The binder covers a broad surface of its target, a nuclear transport factor 2 family protein from Actinomycetes. That surface runs along an arginine-rich helix near the N-terminus, across several loops and strands, and onto a helix near the C-terminus.

The target sequence: MNSVNSALQRARAGMREHLPAERQDWTGGEEDAGTRELVRRFTDASVATDIDGLAALLRDDVRCSMPPTPGLRVGRDAVVNDWVSDGFERLKGLRAVQTSVNRQPAVAFYLWREQEGAYLPLTIDVLRVTGGAITEIVVFHDDQFPRLGLPERLPADGTE

The starting design, a 92-residue minibinder: GDRDEVYEELLDKIEEAVDAYDEDEEEVELVLEELIDIAEKYGLSVFVVTNILSQIYEEAQKEAEDEEDKELIKSIIILIMQFMGFYILNNN

All structures and binding effects here are model predictions, and experiments might show something different. Each trial mutates the binder and compares the result with the parent, the best design so far.

## Trial 1: L89I

Does the branching of a hydrophobic side chain matter in the binder's fourth helix? L89 nestles among the target's V101, F140, Q144, R147 and L148. With L89I, predicted affinity holds steady, and the parent stays. Isoleucine loses V101 but keeps the rest, apparently enough to do the same job.

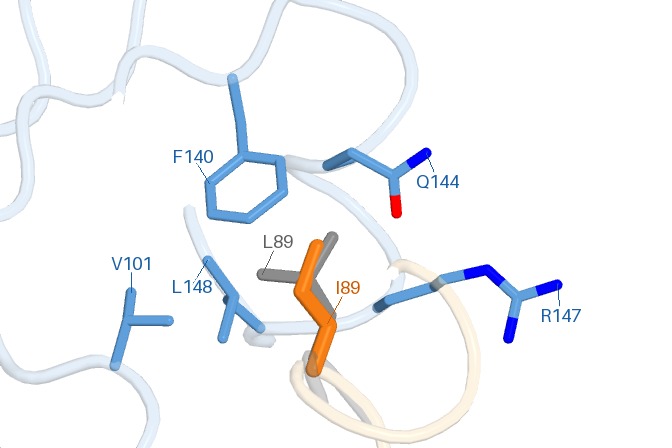
L89I beside the target's V101, F140, Q144, R147 and L148, with the old side chain gray, the new one orange and target residues blue. Dashes in these pictures mark polar contacts in a single prediction; a bond that most other predictions lack is treated as absent in the text.

## Trial 2: F86L

What does F86L do on the same helix, where the phenylalanine lies against the target's R147? The mutant is predicted to bind about as well as the parent and is not kept. Leucine also rests on R147, suggesting that the aromatic ring offers nothing special.

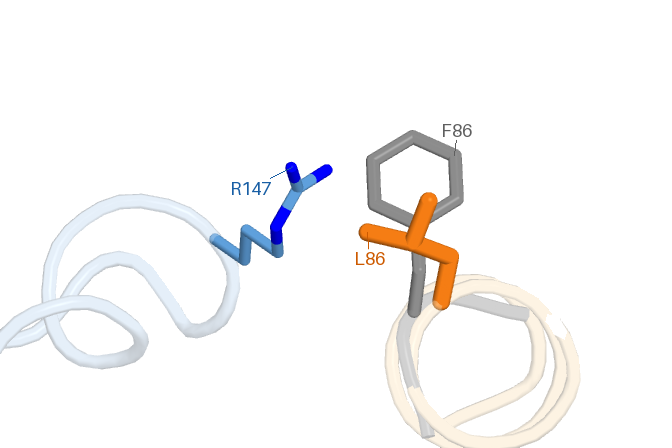
F86L next to the target's R147.

## Trial 3: F47L

How does the same swap fare in the third helix? The binder's F47 touches the target's G28 and spreads over the strand residues Q104, V126, L127, R128, E136 and V138. F47L is expected to reduce affinity and is dropped. Leucine no longer reaches G28 or L127, so this wide patch probably needs the larger, flatter side chain.

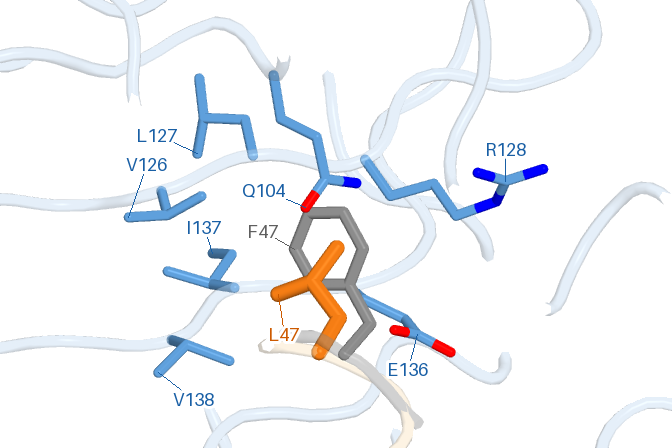
F47L among the target's Q104, V126, L127, R128, E136, I137 and V138.

## Trial 4: D4E/Y57K

What follows from D4E/Y57K? The binder's D4 has no lasting target contact, while Y57 leans on the target's P70. The pair comes out behind in the prediction and is discarded.

E4 stays clear of the target and K57 still touches P70, but the binder's S54 loses its hydrogen bond to the target's G71 backbone. Aromatic rings stack well on proline, so losing the tyrosine is a plausible cause, though neither mutation is tested alone.

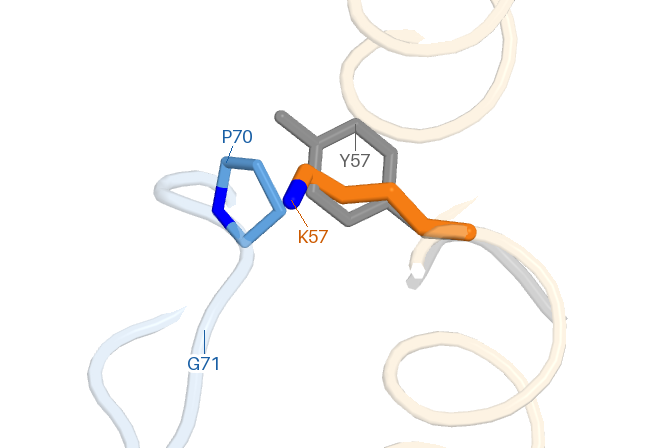
Y57K near the target's P70 and G71.

## Trial 5: L44V/I88T

How does the interface respond to smaller side chains in L44V/I88T? The binder's L44 sits against the target's W26, and I88 against N102. Predicted affinity falls sharply, so the parent stands.

V44 only grazes W26 and N102, T88 hydrogen-bonds to N102, and the binder's V46 loses the target's F140. The new bond may be poor payment for the lost hydrophobic packing, but either mutation could be responsible.

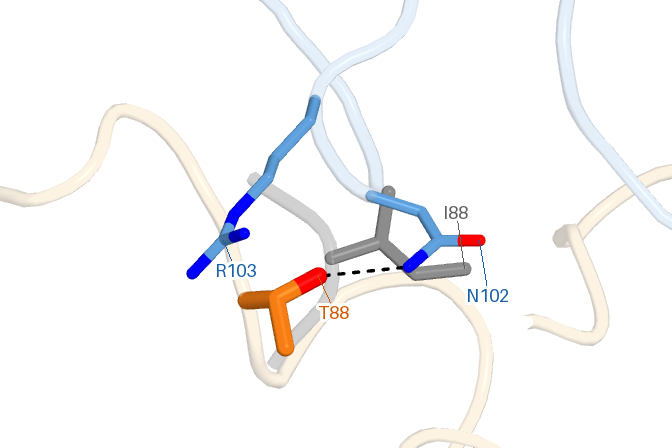
I88T by the target's N102 and R103, with the old binder laid onto the new pose.

## Trial 6: V6Y

In the first helix, the binder's V6 also meets the target's W26, so what happens when V6Y puts a ring there? The prediction is essentially level, and valine stays. Tyrosine touches the same tryptophan without finding another steady partner, which may be why its bulk adds nothing.

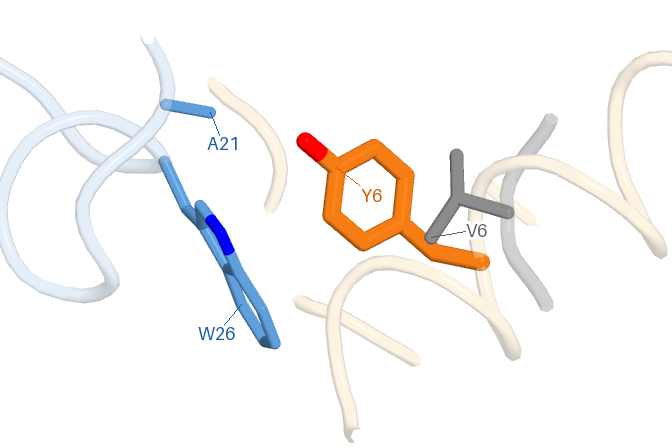
V6Y near the target's A21 and W26.

## Trial 7: E8I

How much does the charge removed by E8I matter? The binder's E8 forms salt bridges with the target's R12 and R16. Predicted affinity hardly moves, and the parent is retained. Isoleucine merely brushes R12, so the bridges seem dispensable, perhaps because the binder's D12 and E15 also pair with that arginine.

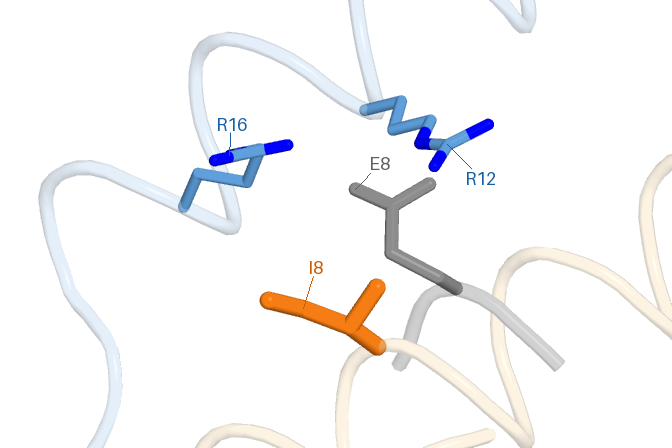
E8I facing the target's R12 and R16.

## Trial 8: E65Q

Does neutralizing a loop residue with E65Q make a difference? The binder's E65 only skims the target's S3 and R10. The mutant ties with the parent in the prediction and is set aside. Glutamine makes just a glancing contact with R10, as fits a position on the fringe of the interface.

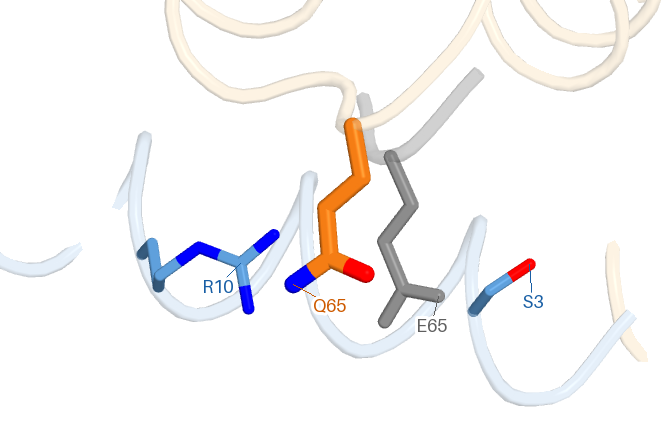
E65Q near the target's S3 and R10.

## Trial 9: E59H

What does E59H change where the binder's glutamate lies along the target's A11, G14 and M15? It is expected to leave affinity about the same and is not adopted. Histidine keeps those neighbors and adds hydrogen bonds to the target's H18 and the G14 backbone. The new bonds may only repay the cost of taking polar groups out of water.

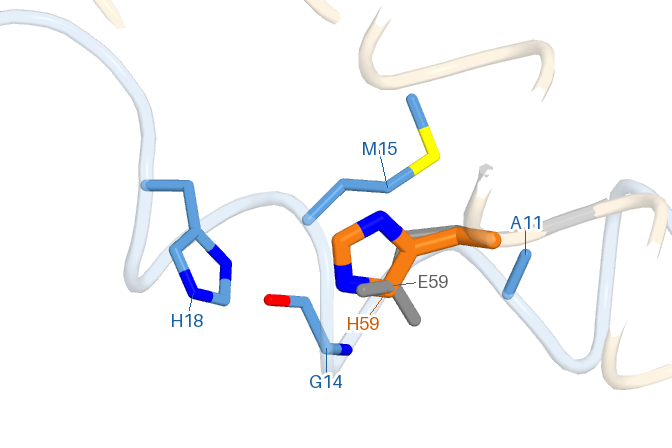
E59H alongside the target's A11, G14, M15 and H18.

## Trial 10: I77L

How sensitive is the binder's I77, which only just reaches the target's P70, to the mutation I77L? This design is predicted to bind worse and is dropped. Leucine has no steady target contact, and the binder's S54 loses its hold on the target's G71. The effect may be indirect, with altered packing between binder helices disturbing the fit against this loop.

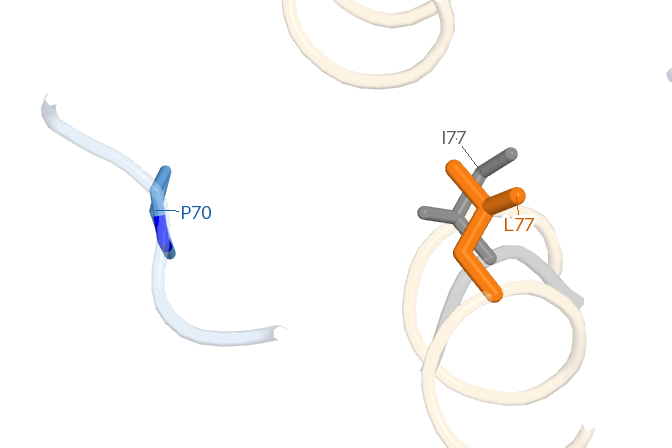
I77L near the target's P70.

## Trial 11: D2I

What is the effect of D2I at the binder's N-terminus, where D2 forms a salt bridge with the target's R23? The predicted complex is about as stable as before, and the parent is unchanged. Isoleucine makes no lasting contact, so the bridge, probably exposed to water, seems to be worth little.

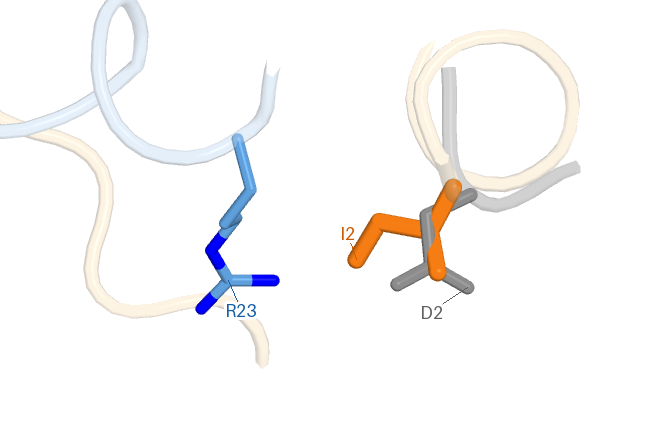
D2I by the target's R23.

## Trial 12: E8D

Does length matter for the acid that pairs with the target's R12 and R16? Shortening it with E8D leaves predicted affinity much as it was, and glutamate stays. Aspartate makes the same salt bridges. Together with E8I, this marks the binder's position 8 as tolerant.

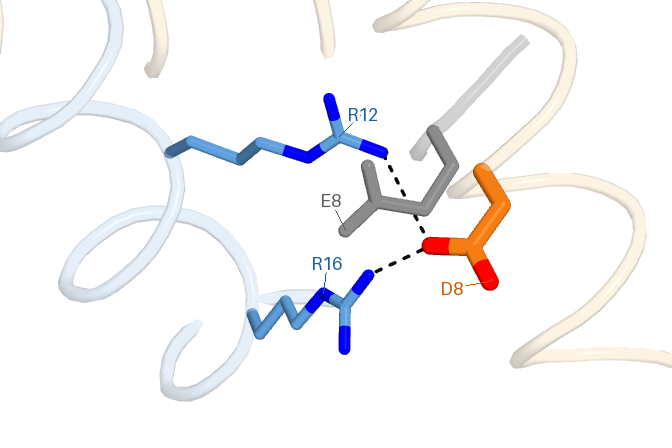
E8D facing the target's R12 and R16.

## Trial 13: N51Y

What happens when N51Y trades a small amide for an aromatic ring? The binder's N51, in the third helix, hydrogen-bonds to the target's R63 and E136 and also rests against R63. Predicted affinity rises, and this design becomes the parent.

Tyrosine gives up the hydrogen bonds, stays against R63 and reaches the target's L72. A ring can cover both an arginine's flat face and a leucine, which likely outweighs bonds that water could supply just as well.

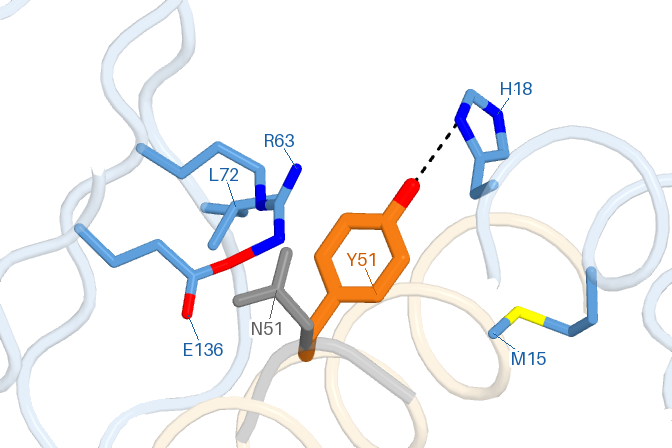
N51Y with the target's M15, H18, R63, L72 and E136.

## Trial 14: F86N

How does a polar side chain do in place of the binder's F86, which lies against the target's R147? F86N is predicted to stabilize the complex and joins N51Y in the parent.

Asparagine stays against R147 and now hydrogen-bonds to it, while the binder's N90 also settles against that arginine. Since leucine made no difference here, the gain probably comes from offering R147 a hydrogen-bond acceptor.

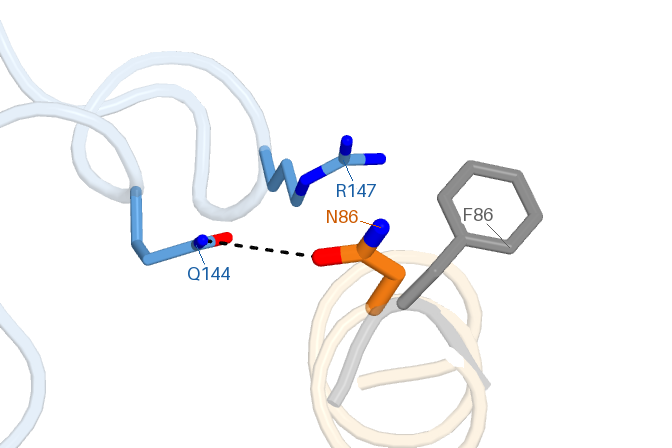
F86N beside the target's Q144 and R147.

## Trial 15: Q55N/L89K

What comes of Q55N/L89K? The binder's Q55 lightly touches the target's M15 and H18, while L89 fills the space among V101, F140, Q144, R147 and L148. The mutant is predicted to bind far worse and is discarded.

N55 remains marginal. K89 loses all of leucine's packing, leaving only backbone hydrogen bonds with the target's N102, and the binder's N90 comes away from R147. A positive charge in a largely hydrophobic pocket beside an arginine is the likelier culprit, though Q55N cannot be cleared.

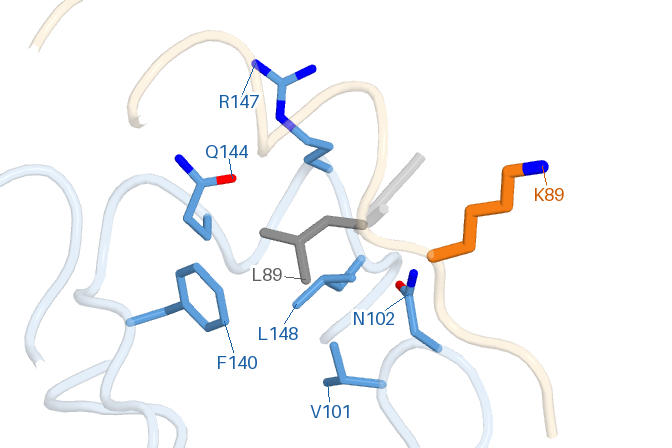
L89K with the target's V101, N102, F140, Q144, R147 and L148.

## Trial 16: E59K/I88T

How does the design take to E59K/I88T? The binder's E59 lies along the target's A11, G14 and M15, and I88 rests on N102. The pair comes out far behind in the prediction, and the parent stays.

K59 keeps its neighbors and adds a hydrogen bond to the target's H18, while T88 still touches N102, so the contacts explain little. Lysine may be unwelcome beside an arginine-rich helix. I88T is also suspect, having now appeared in two large predicted losses, but it is never tested alone.

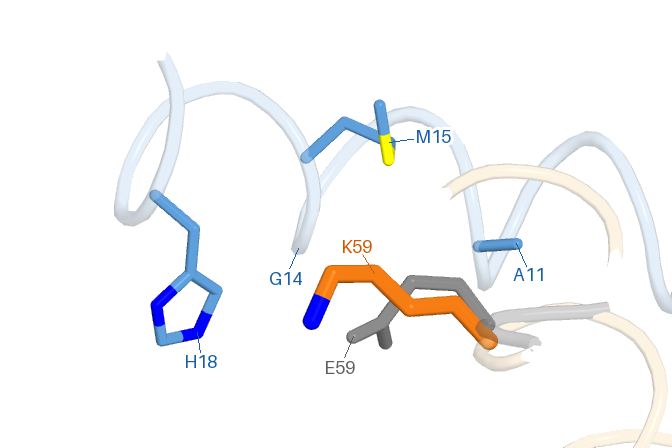
E59K alongside the target's A11, G14, M15 and H18.

## Trial 17: S45D/S54N

What do two serine replacements, S45D/S54N, bring? The binder's S45, in a loop, hydrogen-bonds to the target's W26 backbone and touches T27. S54 hydrogen-bonds to the G71 backbone and lies against G71 and L72. Together the mutations are expected to enhance affinity, and both are kept.

D45 bonds to the target's G28 backbone instead, and N54 preserves serine's contacts. Elsewhere, the binder's Q55 now meets the target's L19, and I77 settles onto P70. A snugger fit along these loops may explain the gain, but the credit cannot be divided.

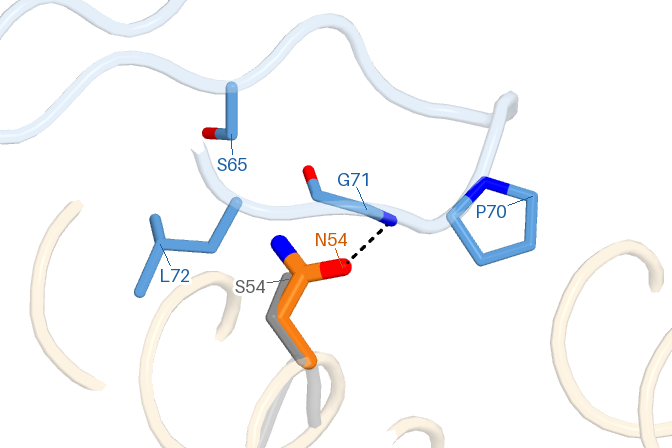
S54N near the target's S65, P70, G71 and L72.

## What the target wants

The best design carries S45D/N51Y/S54N/F86N. It is predicted to bind far better than the starting design, and its interface is modelled with confidence.

Its sequence: GDRDEVYEELLDKIEEAVDAYDEDEEEVELVLEELIDIAEKYGLDVFVVTYILNQIYEEAQKEAEDEEDKELIKSIIILIMQFMGNYILNNN

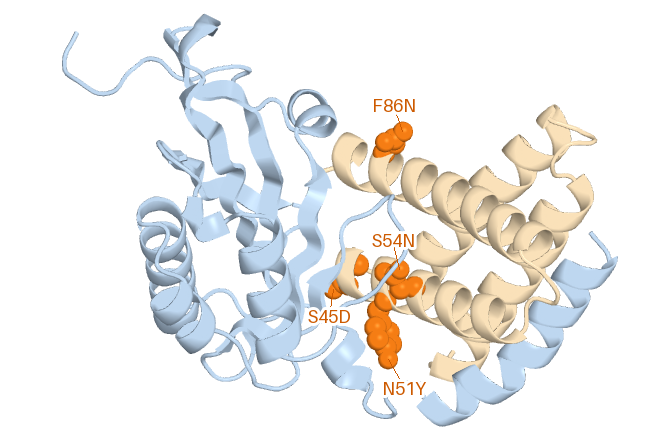
The final complex, with the target pale blue, the binder pale orange and side chains that differ from the start as orange spheres.

The predictions favor aromatic rings in the binder's third helix: F47 over the target's strands around V126 and V138, and Y51 against R63 and L72. In the fourth helix, they favor leucine or isoleucine at 89, facing the target's F140 and L148, and a hydrogen-bonding asparagine at 86, facing R147. D45 and N54, which bond to the backbone of target loops, are favored as a pair.

The predictions argue against leucine at binder positions 47 and 77. On the weaker evidence of paired mutations, they also favor keeping L44, Y57 and I88 and avoiding lysine at 59 and 89. Binder positions 2, 6, 8 and 65 tolerate the changes tried, even those that remove salt bridges, so the predicted gains lie more in close packing and well-placed hydrogen bonds than in charge pairs at the edge.